Biochemist: The target is large ribosomal subunit protein uL22 from Finegoldia magna: MQAKAIAKYVRISPLKVNFICKEIRGKQVDEALAILKFTPKKGARILEKVLNSAIANAEHNFGLNREDLFVSQAYANNAPVMKRWRPKAKGMAYPILKRSSHVGVVVEEREL

The starting nanobody is: EVQLVESGGGVVQPGGSLRLSCAASGFSLSTYNNYWYRQAAGIERELIASIYRNGNIRYVKSVKGRFTISRDNSENTMYLQMNSLRAEDTGLYYCATRDRGPGYPPGETHWGQGTLVTVSS

Modelled complex:
């Protein structure tokens, strides 16, 4: 049994988040939360929120026990680039590119 | 003070049955996650069955279908019904409880002293 959560269009580099993902992958969810709580990086705050959502989904949707959950996947990928147009003097507009990431966590019930 | 006391161990022939009890005092079993562990000689203590605060029950593969965990909240006692016992089930059986704490890791595991189960011809 597994549950997931995704934070879409987060303004952070996937590389920065994926570095932290390595620290929590395979860990029991409460151990992973402890690692994130004591990691002083923006990516850890984002992952903490996403992990808590995945845990809540597992508990609410499947009645799983938090103690038995581990982080089976944790990742960040590039989100599609969003193009915006900003007005300029003389009525001209120019495009701006807004880059972002999708940050995901999957939790899974471990075998006993 | 938190205390767990196991009882019901003994000597039984293969294929036989035993019922273990774990009486708790100083706290309510139903507010925590509760476990049975066993330890054979020369082997690390292994989890064999869980009954969670929410009532969910899990077993390790080697005992599934033969052992049944239950909890009687009015007696504040957890049970392990062991059927179709095998020589490999011989060991010291412990009950344990873990404080789950809201949203974060449990603080510590509380252990009983254990009850000996011997399965031999």
């Amino acid at each position: 049994m597994q549950a997931k959560a995704i934070a879409k269009y987060v303004r952070i580099s996937p590389l920065k988040v994926n570095f932290i993902c390595k620290e929590i992958r395979g860990k029991q969810v409460d151990e992973a939360l402890a690692i994130l709580k004591f990691t002083p990086k923006k990516g850890a705050r984002i992952l903490e929120k996403v992990l808590n959502s995945a845990i809540a989904n597992a508990e609410h949707n499947f009645g799983l026990n938090r103690e038995d959950l581990f982080v089976s996947q944790a990742y960040a990928n590039n989100a599609p680039v969003m193009k915006r147009w900003r007005p300029k003097a003389k009525g001209m507009a120019y495009p701006i590119l807004k880059r972002s990431s999708h940050v995901g966590v999957v939790v899974e019930e471990r075998e006993l | 003070e938190v205390q767990l006391v196991e009882s019901g161990g003994g000597v039984v022939q293969p294929g036989g049955s035993l019922r273990l009890s774990c009486a708790a005092s100083g706290f309510s079993l139903s507010t925590y996650n509760n476990y049975w562990y066993r330890q054979a000689a020369g082997i690390e203590r292994e989890l064999i069955a869980s009954i969670y605060r929410n009532g969910n029950i899990r077993y390790v593969k080697s005992v599934k279908g033969r052992f049944t965990i239950s909890r009687d909240n009015s007696e504040n006692t957890m049970y392990l019904q062991m059927n179709s016992l095998r020589a490999e089930d011989t060991g010291l059986y412990y009950c344990a409880t873990r404080d789950r704490g809201p949203g974060y890791p449990p603080g510590e595991t509380h252990w009983g002293q254990g009850t000996l189960v011997t399965v031999s011809s």

How does it sit, numbering each chain sequentially?

Structural biologist: CDR2 makes most of the contacts. Its Y52 lies against target N65, E67 and D68, while its R58 forms salt bridges with target D68 and E109. Binder N33, Y35 and R98 converge on target E67. These structures and binding effects are model predictions, so experiments might show something different.

Biochemist: What does N56->R/G103->P/P105->Y do to the binder?

Structural biologist: It outperforms the start in silico and becomes the parent, the design that later mutations build on. In CDR2, position 56 trades a hydrogen bond to the target G63 backbone for a salt bridge with target E109. The CDR3 mutations make little contact, although neighbouring Y104 now rests against target K37.

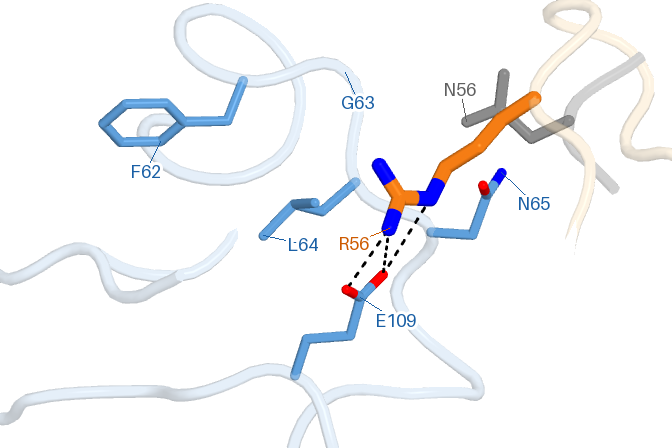
N56->R near target G63 and E109, with the old side chain gray, the new one orange and target residues blue. Throughout, dashed lines are the polar contacts of just the one model drawn; some don't hold up in repeat predictions, and the text doesn't count them.

Biochemist: And R56->N alone?

Structural biologist: It is a poorer predicted binder, so R56 stays. Asparagine regains the target G63 backbone, and binder K61 pairs with target E111, but these apparently cannot replace the salt bridge to target E109.

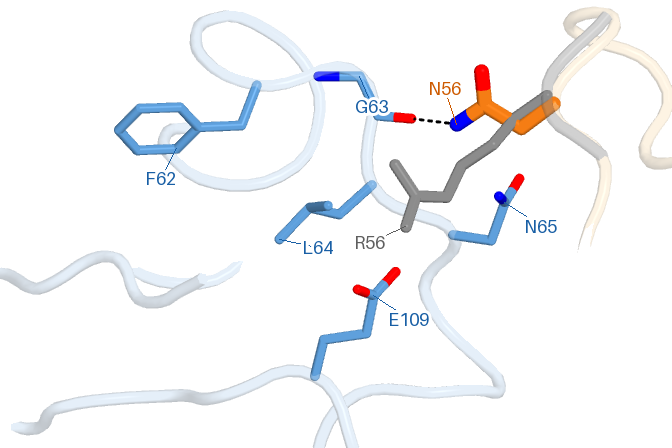
R56->N beside target G63 and E109.

Biochemist: How about S28->T/P103->Y/T109->Y?

Structural biologist: The combination is predicted to be neutral and is not kept. Binder Y103 hydrogen-bonds to target N52 while binder R98 loses its salt bridge to target E67, perhaps an even trade. The other mutated positions make no lasting contact.

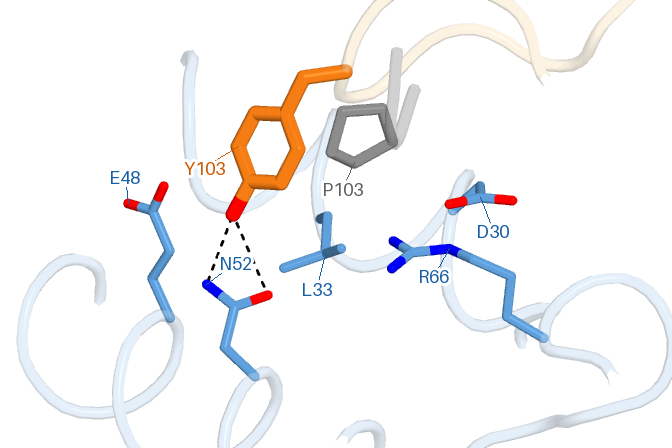
P103->Y with target N52 and R66.

Biochemist: What happens with R100->P/G101->S/P103->Y?

Structural biologist: This design is predicted to bind far worse, with no reliable placement. The parent's R100 pairs with target E59, despite lying near the positive target R66. Losing that pairing, or restricting CDR3 by adding proline and removing glycine, could be responsible.

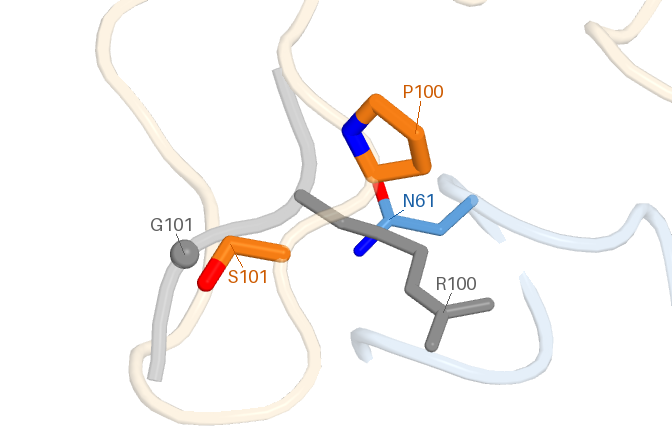
R100->P/G101->S near target N61, with the old binder laid onto the new pose.

Biochemist: And Y59->I/P103->R/Y104->E?

Structural biologist: It underperforms in silico, and the pose shifts. Glutamate at binder 104 gives up the ring's packing against target A34 and K37, while binder R103 brings positive charge near target R66. Either could hurt. Binder position 59 only grazes target L112 before and after.

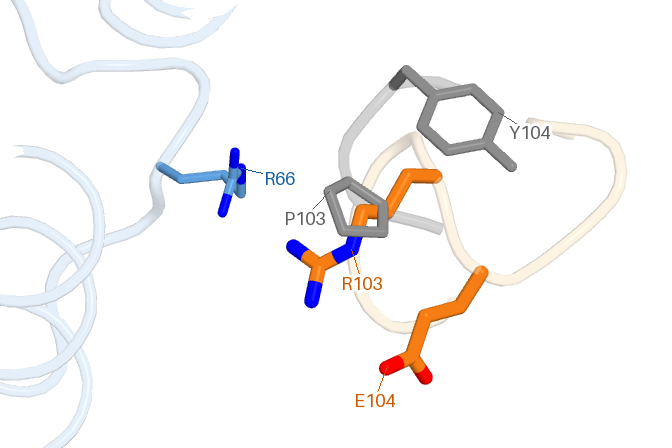
P103->R/Y104->E near target R66, with the old binder laid onto the new pose.

Biochemist: What about R53->A?

Structural biologist: It is predicted to be slightly beneficial and gives the new parent. Neither side chain at this CDR2 position holds a target contact. Binder R56 gains packing against target L64, so the effect may be indirect.

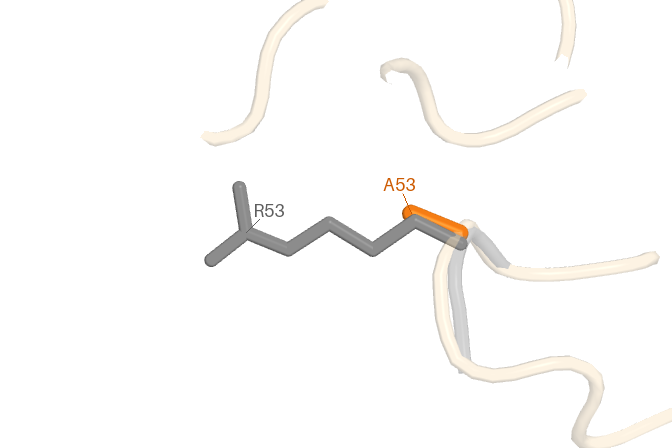
R53->A, with no target residue close enough to draw.

Biochemist: And G107->P?

Structural biologist: Predicted binding is about the same, so the parent stays. This CDR3 position remains off the interface. Binder R100 gains a salt bridge to target D30 but approaches target R66, and some packing is lost elsewhere, so the changes may cancel.

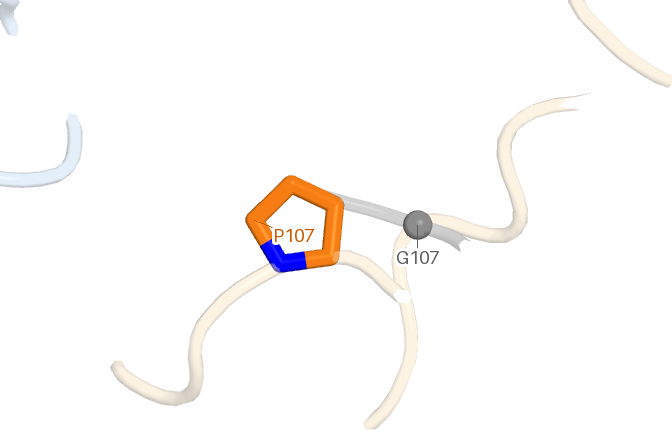
G107->P, with no target residue in drawing range.

Biochemist: What does T31->S do?

Structural biologist: It is predicted to be neutral and is left out. Neither residue at this CDR1 position engages the target steadily, which may explain why the methyl group matters little.

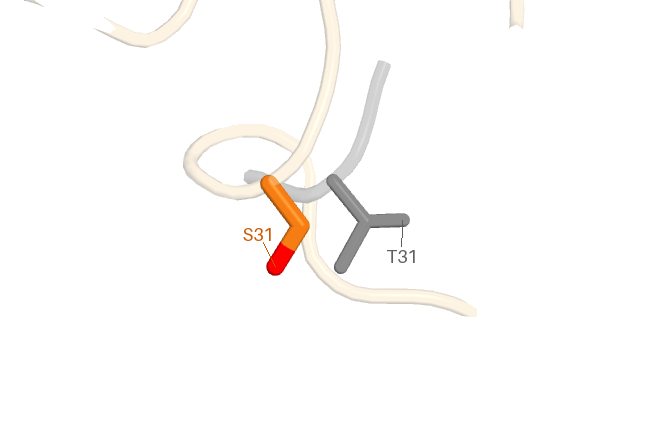
T31->S, with no target residue near enough to show.

Biochemist: How does R56->L fare?

Structural biologist: It is a far poorer predicted binder, with no dependable pose. Arginine both lies against target L64 and pairs with target E109. Leucine offers a hydrophobic surface but no charge, which suggests that the charge matters.

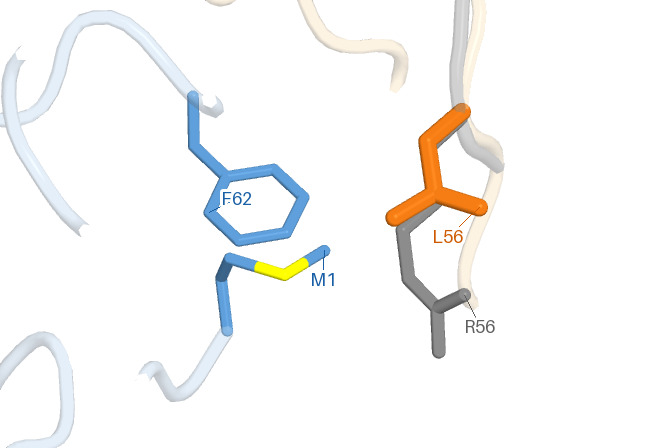
R56->L near target M1 and F62, with the old binder laid onto the new pose.

Biochemist: And N33->D/N54->L/P103->M?

Structural biologist: Together they are predicted to be deleterious. In CDR1, D33 puts a negative charge beside target E67, and in CDR2, L54 loses the hydrogen bond to the target G63 backbone. Binder M103 packs against target L33, where proline meets target R66. Repulsion and the lost bond are both plausible costs.

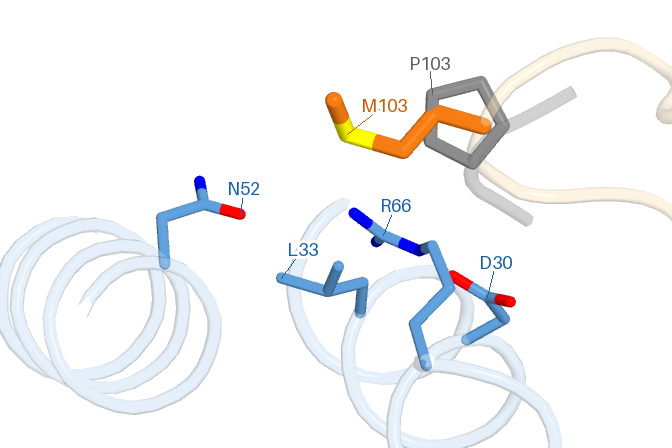
P103->M among target D30, L33, N52 and R66.

Biochemist: What about Y52->H/P103->V/Y104->L?

Structural biologist: It underperforms by a wide margin in silico and cannot be placed reliably. The parent's Y52 covers target N65, E67 and D68, hydrogen-bonding to the last, and its Y104 covers target L33, A34 and K37. Smaller side chains may fill both patches poorly, but their effects are not separated.

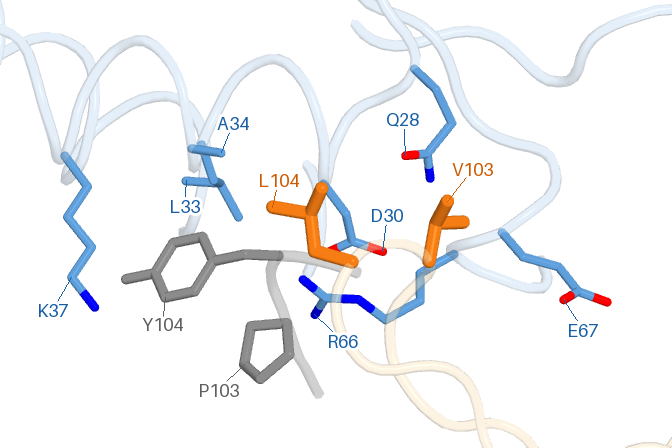
P103->V/Y104->L with target L33, A34, K37 and R66.

Biochemist: And R56->Y?

Structural biologist: Predicted binding is far worse, and no convincing pose emerges. Tyrosine can pack and hydrogen-bond, but like asparagine and leucine it cannot form a salt bridge with target E109.

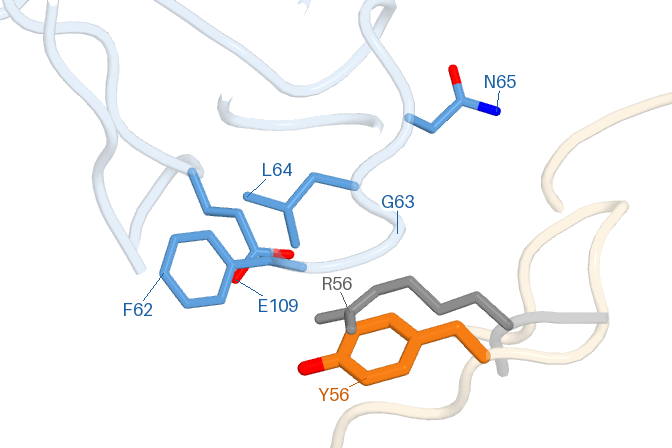
R56->Y beside target L64 and E109.

Biochemist: What does Y104->F do?

Structural biologist: It matches the parent in silico and is not adopted. Phenylalanine keeps target A34 and K37, and contacts target F38 in place of L33. The ring seems to matter more than the hydroxyl here.

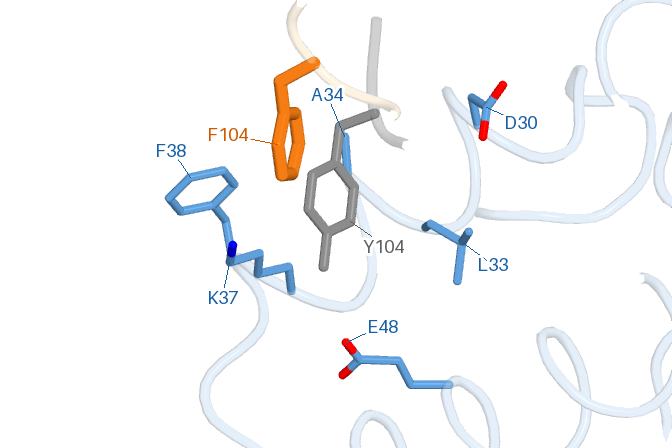
Y104->F among target L33, A34, K37 and F38.

Biochemist: How about R58->I/Y59->G/P103->F?

Structural biologist: This is a far poorer predicted binder, without a trustworthy pose. The parent's R58 bridges target D68 and E109, hydrogen-bonds to the target R110 backbone and leans on target L112. Isoleucine cannot supply those polar contacts, though the accompanying mutations may also contribute.

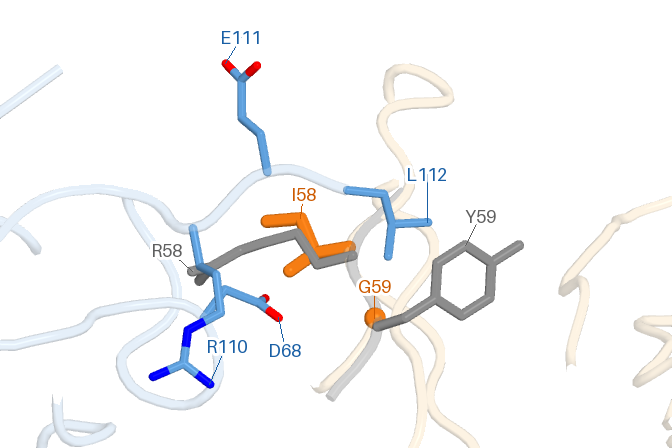
R58->I/Y59->G near target D68, R110 and L112, with the old binder laid onto the new pose.

Biochemist: And T31->S/R100->S/P103->Y?

Structural biologist: It is predicted to bind far worse, and its placement is uncertain. T31->S and P103->Y each appear in neutral designs, so suspicion falls on R100->S. Yet R100 has no stable target contact in this parent, so the contacts do not explain the result.

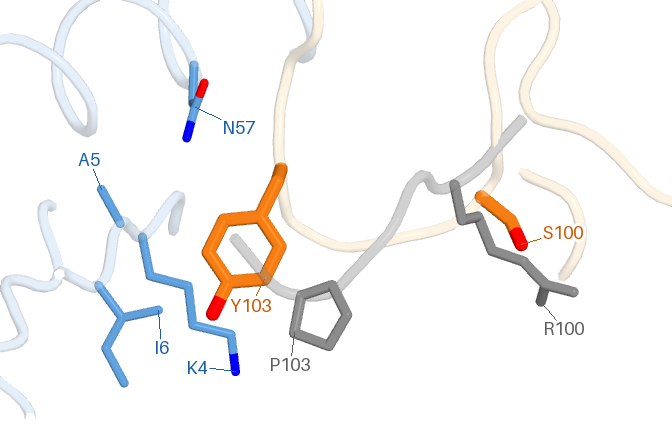
R100->S/P103->Y near target K4, I6 and N57, with the old binder laid onto the new pose.

Biochemist: What happens with R58->L/P103->W/Y104->I?

Structural biologist: The set is predicted to be strongly deleterious, leaving no clear pose. It removes both binder R58's salt bridges and the ring lying on target L33, A34 and K37, while adding bulk at binder 103. Any of these could contribute.

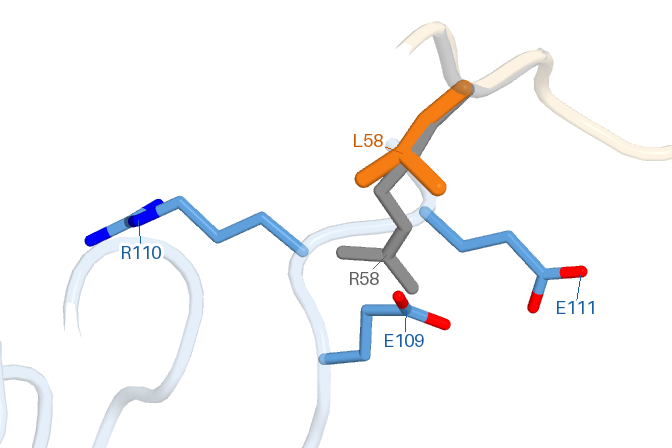
R58->L near target E109, R110 and E111, with the old binder laid onto the new pose.

Biochemist: And R56->Y/R100->S/P103->G?

Structural biologist: It greatly underperforms in silico, with no reliable docking. R56->Y does that alone, so losing the salt bridge to target E109 may be explanation enough.

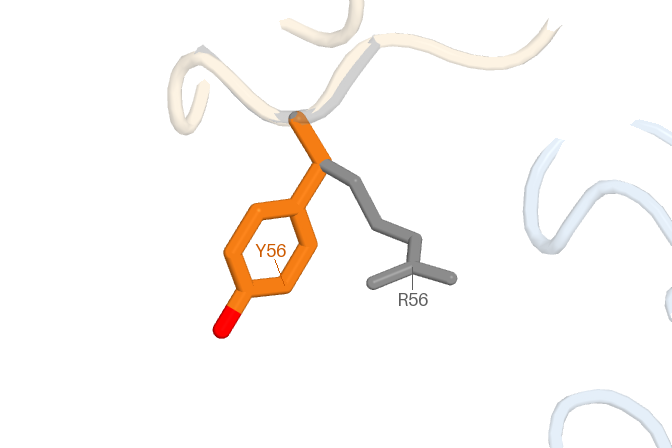
R56->Y, with the old binder laid onto the new pose and no target residue in range.

Biochemist: What about D99->K/P102->A/G107->P?

Structural biologist: This design is predicted to bind better and becomes the parent. Binder K99 and P107 make no steady contact, and A102 only brushes target D30 and R66. Binder Y104 gains target E48 while losing A34, and binder R56 leaves target L64. CDR3 may settle differently, but no single mutation can take the credit.

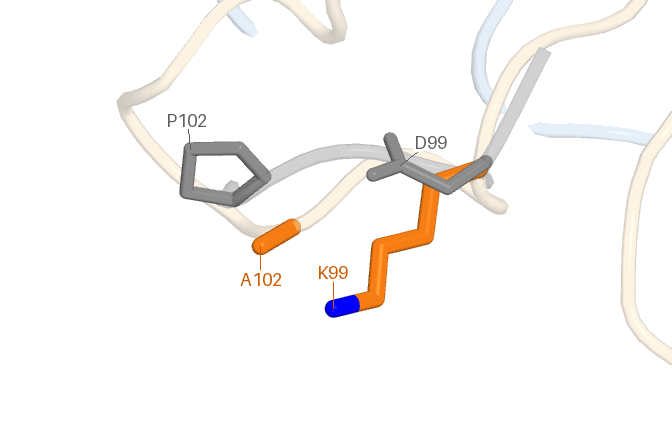
D99->K/P102->A, with no target residue close enough to draw.

Biochemist: Which design is best overall?

Structural biologist: That one, carrying R53->A/N56->R/D99->K/P102->A/G103->P/P105->Y/G107->P. It is a far better predicted binder than the start, with moderate confidence in its interface.

Its sequence is: EVQLVESGGGVVQPGGSLRLSCAASGFSLSTYNNYWYRQAAGIERELIASIYANGRIRYVKSVKGRFTISRDNSENTMYLQMNSLRAEDTGLYYCATRKRGAPYYPPETHWGQGTLVTVSS

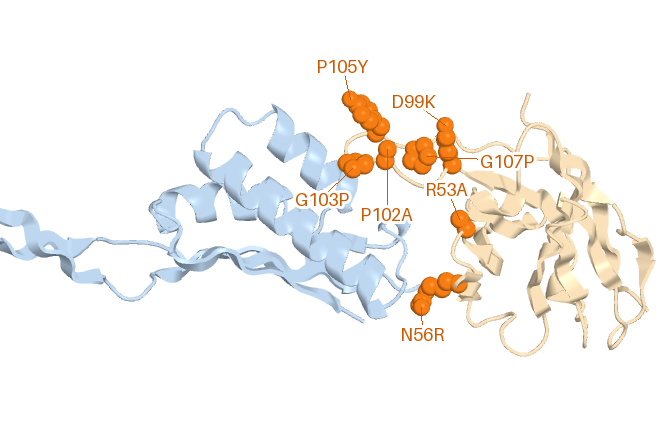
The final complex, with the target pale blue, the binder pale orange and side chains that differ from the start as orange spheres.

Biochemist: So what does this target want from a binder?

Structural biologist: The predictions favor arginines at binder 56 and 58, facing the acidic patch of target D68 and E109. The case for R56 is clearest, since R58 changes only alongside other mutations. They also favor keeping binder Y52 against target N65, E67 and D68, and an aromatic ring at binder 104 against the target helix around K37. In support, binder N33, Y35 and R98 give target E67 polar or positive partners, binder N54 hydrogen-bonds to the target G63 backbone, and framework L47 and V60 offer hydrophobic surface to target L112. Binder P103 rests on target R66, though that position tolerates some change.

The predictions argue against uncharged residues at binder 56. Less certainly, because the mutations come in groups, they disfavor aliphatic residues at binder 58 or 104, replacing binder R100, and putting negative charge beside target E67 or new positive charge beside target R66.